The target was a BTB domain-containing protein from Bilateria.

Target sequence: MNLMDSENRVVLNVGGIRHETYKATLKKIPATRLSRLTEALANYDPILNEYFFDRHPGVFAQVLNYYRTGKLHYPTDVCGPLFEEELEFWGLDSNQVEPCCWMTYTQVSVTTYK

Starting minibinder sequence: GEEEVRRMRRQVEMIRQVLYRMFHQYTEREMRQIRRRAREAGGDEEGEAEAREARRQLFRRAIQIARQILQRLAQLEQQVRRAQ

Here is the predicted structure of the unmutated complex.
Amino acid sequence: MNLMDSENRVVLNVGGIRHETYKATLKKIPATRLSRLTEALANYDPILNEYFFDRHPGVFAQVLNYYRTGKLHYPTDVCGPLFEEELEFWGLDSNQVEPCCWMTYTQVSVTTYK
Amino acid sequence: GEEEVRRMRRQVEMIRQVLYRMFHQYTEREMRQIRRRAREAGGDEEGEAEAREARRQLFRRAIQIARQILQRLAQLEQQVRRAQ
């Protein structure tokens, strides 16, 4: 029997990119999709011991860092509407984006019609 | 001619930098006030809810201001193009 740290970790496969973090990290922001993960969910694979989400991996990298650091940043390669859709899926609000990103966020949302 | 257009472009870029600096100073100041009030409430549920609502309202105001800045800059850039 292996009593190693693996029981405290979770693997999240988002769009084919695997991420590993602590379960406690995902609990830092309550009432979100990641804070409510259970092995009873249909997207949990008990053979691979991972959760699969067919979502945008680039936005997810910022989402996961939000749980890790408490700060949400806007990825510059994603248009505003797509970012908002991804945040809604994860149970987050775009107003949680750090103020340093608010001008950039507005530029992408306003000027995507080039 | 071309020297006047270059001068106009420099003026627009200076205006952009001033407007962006003022915007970031405003949002940083407002966020510091929101975070300070949340700390003074001791981190209880009601204080955190008030901070989230204040942040939501600041975000809405800030986005409206940013749109106005971008629209004004676009108007100035159009004036430069007309002078070419």

Every structure and binding effect here was computed, and none was tested by experiment.

## Step 1: Y20E and L58G

Assessed with Y20E and L58G together, the binder was predicted to underperform the starting design, our incumbent. Y20, on binder helix 1, had packed against target M103 and hydrogen-bonded to target Q107, and glutamate kept neither contact. On helix 2, glycine only grazed target W102, where L58 had rested. Either loss could have mattered, and both replacements were dropped.

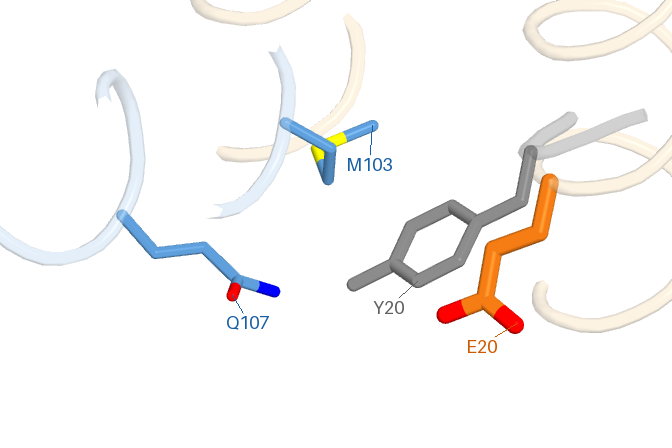
Y20E beside target M103 and Q107, with the old side chain in gray, the new one in orange and target residues in blue. The close-ups each come from a single predicted structure, whose polar contacts are dashed; only those that persist from model to model count as bonds in the text.

## Step 2: Q64R

So here was the deal with Q64R: it was predicted to bind about as well as the incumbent. Neither side chain at this helix 2 position made lasting contact with the target, so the added charge presumably had no partner. Glutamine stayed.

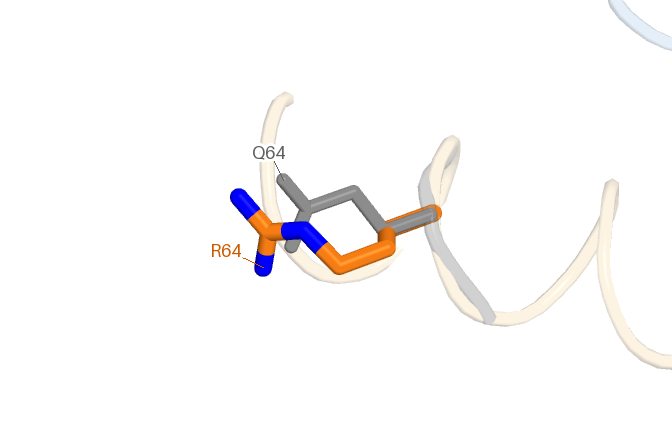
Q64R, with no target residue near enough to draw.

## Step 3: T27A and R60E

The predicted affinity conferred by T27A and R60E exceeded the incumbent's. On helix 1, the smaller alanine still packed against target W102, while position 60, on helix 2, had no steady target contact before or after. Binder R55 gained a hydrogen bond to target Q96 and lost those to the backbone of target N95 and V97. Neither replacement could be credited alone, and both were carried forward.

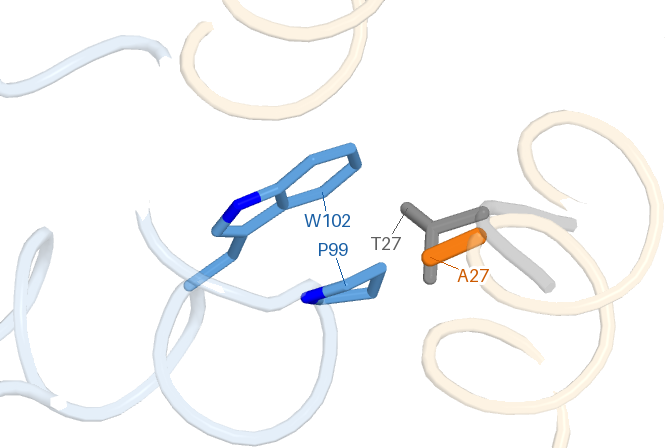
T27A with target P99 and W102.

## Step 4: F59Y

F59Y had essentially no effect on predicted binding. On helix 2, F59 had lain against target N95, W102 and Y105. Tyrosine kept N95 and W102, though both it and binder I63 lost Y105. An aromatic ring on W102 may have been enough, but the incumbent stood.

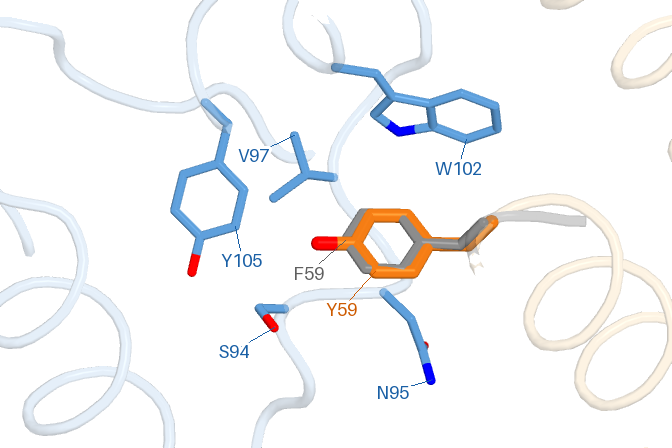
F59Y among target S94, N95, V97, W102 and Y105.

## Step 5: H24W

Provided H24W was present, the binder's grip was expected to hold about steady. The helix 1 histidine had only brushed target P99, C100 and M103, whereas the larger tryptophan settled against P99 and C100. More contact brought no clear benefit, and the replacement was left behind.

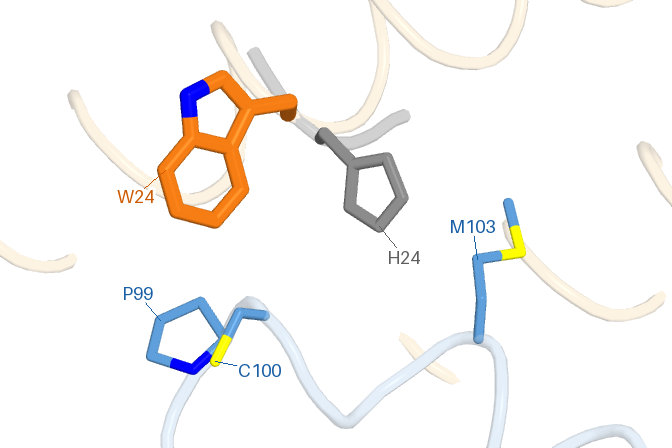
H24W near target P99, C100 and M103.

## Step 6: F23Y and F59M

With F23Y and F59M in place, predicted binding fell. On helix 1, Y23 packed against target W102 and M103, just as phenylalanine had. Binder M59 kept target N95 and W102 but lost Y105. Tyrosine at 59 had lost that same contact harmlessly, so the missing aromatic ring was a likelier suspect, though this step could not separate the replacements. Neither was kept.

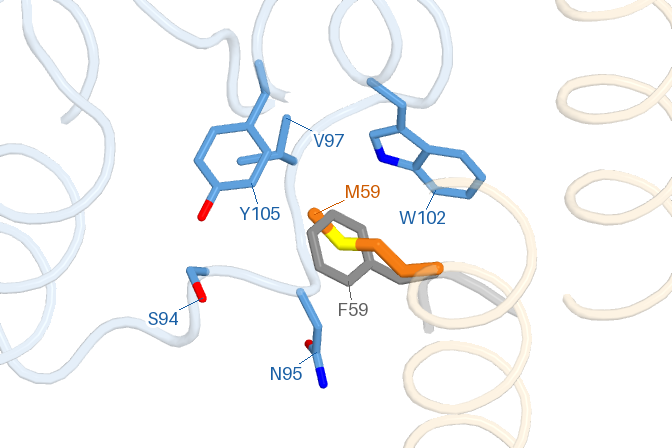
F59M among target S94, N95, V97, W102 and Y105.

## Step 7: R55L and L70Q

Assessed with R55L and L70Q, both on helix 2, the binder was predicted to underperform the incumbent by a wide margin. R55 had hydrogen-bonded to target Q96, which a leucine side chain cannot do. L70 had offered a nonpolar surface to target M103, T106 and Q107, and glutamine made it polar. The variant could not be placed reliably on the target, so its new contacts were unknown. Both replacements were discarded.

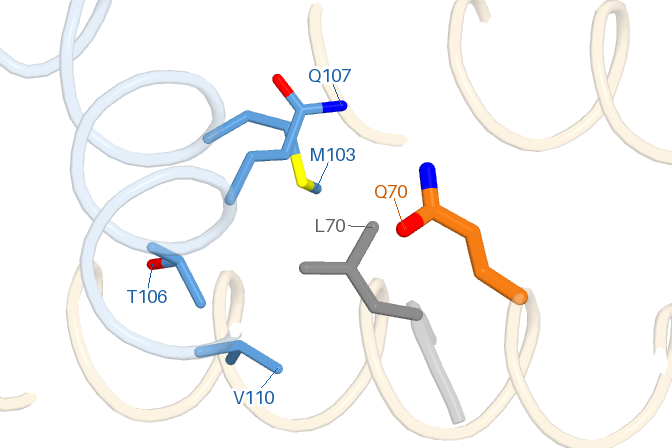
L70Q laid onto the earlier design's pose, with target M103, T106, Q107 and V110.

## Step 8: R55Y

Here was the story with R55Y: it was predicted to bind worse. Tyrosine packed against target N95 and Q96 and hydrogen-bonded to the backbone of target Q96 and V97, but lacked arginine's bond to the Q96 side chain. The contacts alone did not settle the cause; perhaps arginine's charge or flexibility suited this polar patch. R55 stayed.

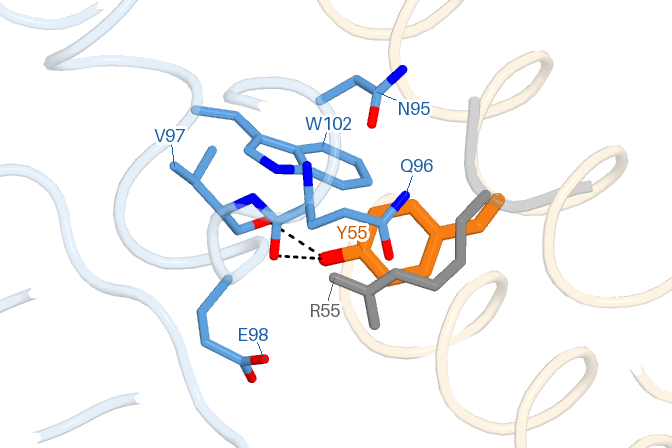
R55Y with target N95, Q96, V97, E98 and W102.

## Step 9: A66V

The computed affinity conferred by A66V trailed the incumbent's. Valine met target M103 and T106 from helix 2, as alanine had. However, binder Y20 lost its hydrogen bond to target Q107, and binder L70 came off target M103. The branched side chain probably crowded a close fit, and alanine was retained.

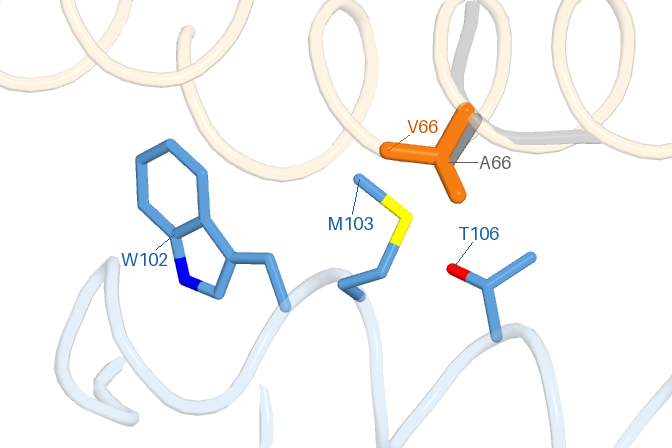
A66V with target W102, M103 and T106.

## Step 10: A62S

A62S made little difference to modeled binding. Serine sat against target W102 just as alanine had, suggesting that this helix 2 position could accept a hydroxyl on a small side chain. The incumbent was unchanged.

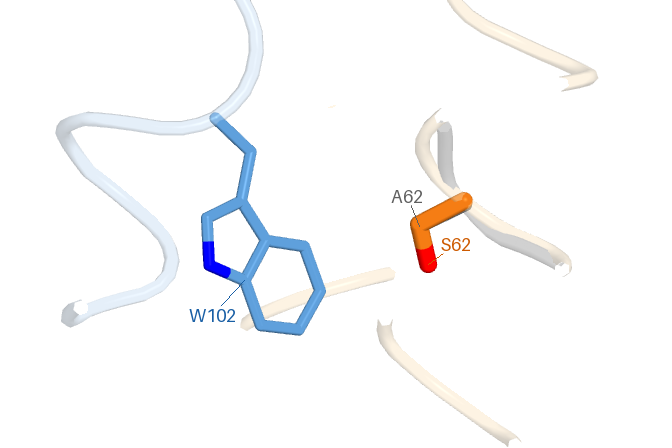
A62S beside target W102.

## Step 11: E28Y and R52F

Once E28Y and R52F were present, the binder's hold was predicted to loosen sharply. E28, on helix 1, had rested against target P99, and R52, on helix 2, had just skimmed target Q96. No trustworthy bound arrangement emerged for the variant. Trading charged side chains for bulky rings may have disturbed the fit, but the modest earlier contacts did not explain so large a drop. The pair was rejected.

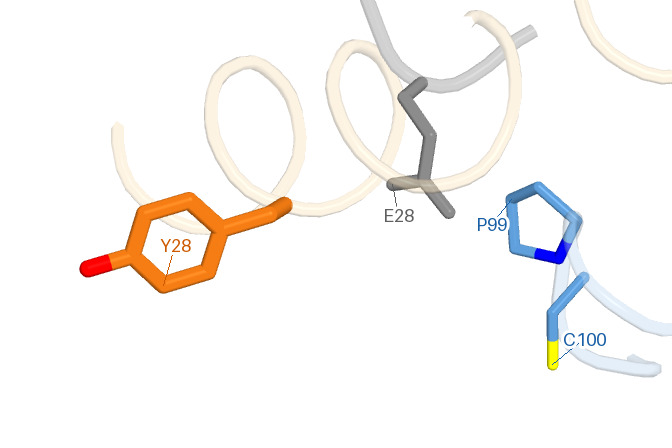
E28Y superimposed on the earlier design's pose, with target P99 and C100.

## Step 12: A66E

With A66E in place, predicted binding fell steeply. Alanine had nestled against target M103 and T106, but glutamate made only glancing contact with target W102, M103 and Q107. Binder F23, I63 and L70 also lost their packing on target W102, Y105 and M103, respectively. As with valine, size was a likely problem, now compounded by a charge in largely nonpolar surroundings. Alanine stayed.

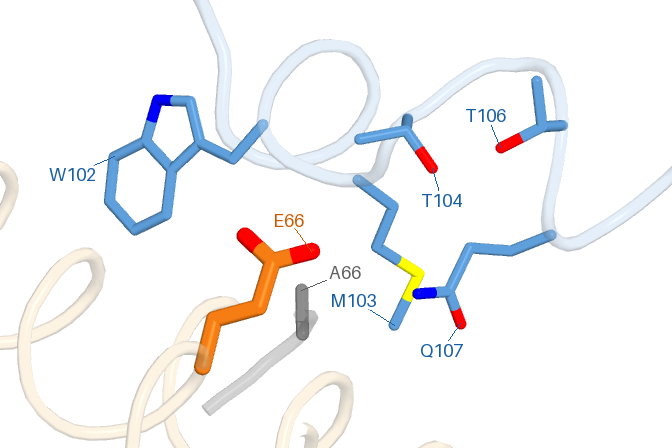
A66E among target W102, M103, T104, T106 and Q107.

## Step 13: F23Y

Assessed with F23Y alone, the binder was predicted to perform like the incumbent. The ring still covered target W102 and M103, although binder R55 lost a hydrogen bond to target Q96. That pointed to F59M, alone or in combination, as the trouble in step 6. F23Y was not adopted.

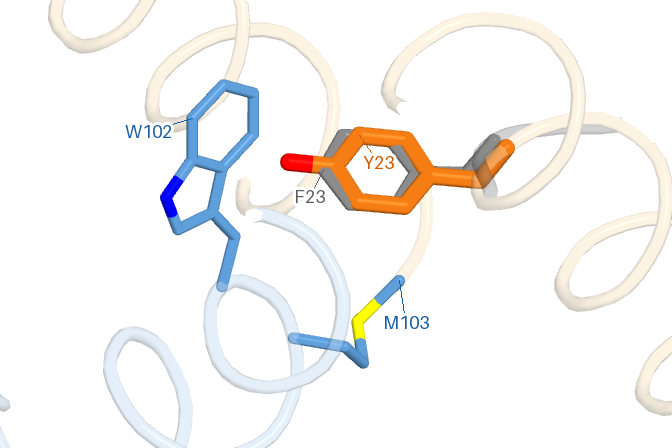
F23Y with target W102 and M103.

## Step 14: A27G

So here was the deal with A27G: it was predicted to bind better, and the variant became the incumbent. Alanine had packed against target W102, whereas glycine scarcely reached W102 or P99. Elsewhere, binder R35 gained a hydrogen bond to the backbone of target G70 and packed against target K71, and binder R52 reached target P30. In exchange, binder M31 left target W102, and binder R55 lost its packing and backbone hydrogen bond with target Q96. Removing the side chain may have let the binder settle toward the target's loops.

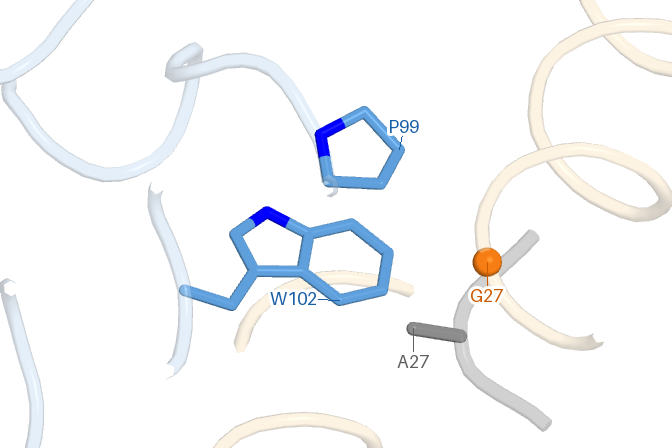
A27G with target P99 and W102.

## Step 15: E28Q

The predicted affinity conferred by E28Q roughly equaled the incumbent's. Glutamate and glutamine both only grazed target P99, suggesting that the negative charge here contributed little. E28 remained.

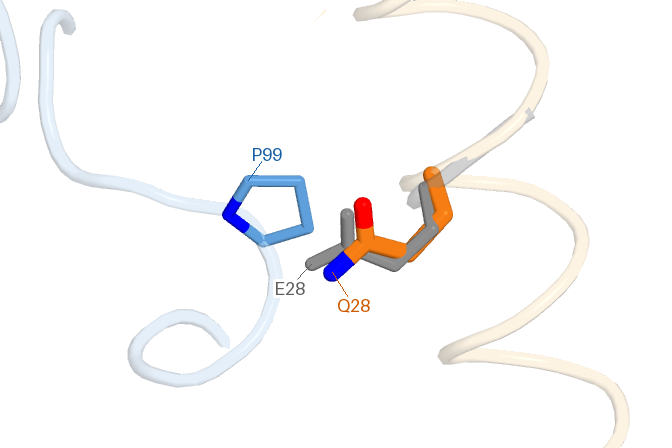
E28Q beside target P99.

## Step 16: G27N

G27N weakened predicted binding. Asparagine restored packing against target W102, as did binder M31, and binder R55 hydrogen-bonded to the backbone of target N95 and Q96. But the loop contacts with target P30, G70 and K71 vanished. This near reversal of step 14 supported the idea that a side chain at 27 held the binder away from those loops. Glycine was kept.

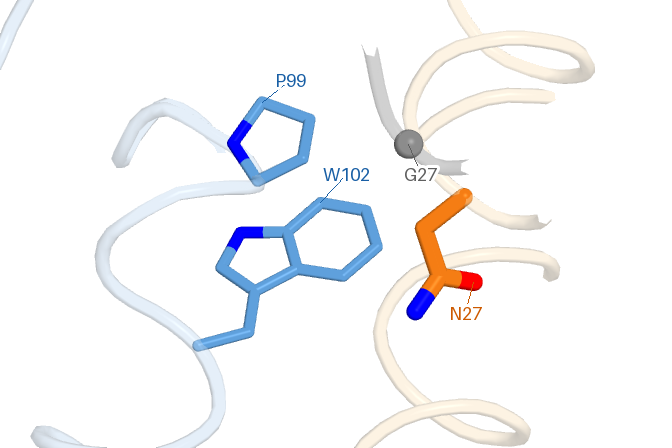
G27N with target P99 and W102.

## Step 17: I63V

Provided I63V was present, the binder's hold was expected to stay much the same. On helix 2, isoleucine had spanned target W102 and Y105, while the shorter valine reached only Y105. Binder R52 also lost target P30, so neither lost contact appeared essential. Isoleucine stayed.

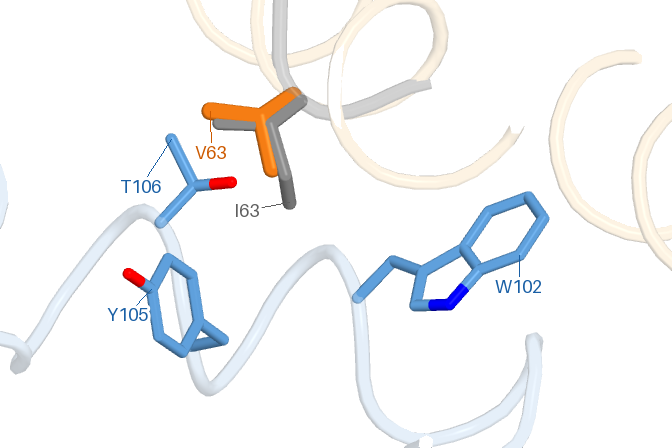
I63V with target W102, Y105 and T106.

## What the target wanted

The best design came from step 14 and was predicted to bind far better than the start, with a confidently modeled interface. It carried R60E and T27G, the latter reached by way of alanine.

Final sequence: GEEEVRRMRRQVEMIRQVLYRMFHQYGEREMRQIRRRAREAGGDEEGEAEAREARRQLFERAIQIARQILQRLAQLEQQVRRAQ

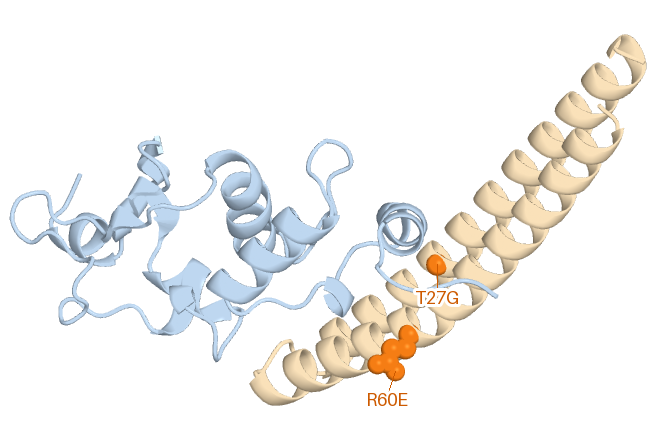
The whole final complex, with the target in pale blue, the binder in pale orange and the changes T27G and R60E as orange spheres.

The predictions favored a largely nonpolar face around target W102, M103 and Y105, built from binder Y20 and F23 on helix 1 and L58, F59, I63, I69 and L70 on helix 2. Aromatic rings suited 23 and 59, where tyrosine was tolerated, and valine could stand in at 63. Among those larger residues, the predictions favored small ones: glycine at 27, alanine or serine at 62, and alanine at 66. Around that core, the best model used arginines, with binder R52 and R55 at target Q96, and binder R35 forming a salt bridge to target E98 and a hydrogen bond to the backbone of target G70.

The predictions argued against larger side chains at binder position 27, tyrosine at 55, and valine or especially glutamate at 66. Methionine at 59 was a probable liability. Y20E with L58G was also disfavored, and R55L with L70Q and E28Y with R52F strongly so, though blame within those pairs remained unresolved. Added bulk never clearly improved predicted binding, and the only gain traced to a single replacement came from taking a side chain away.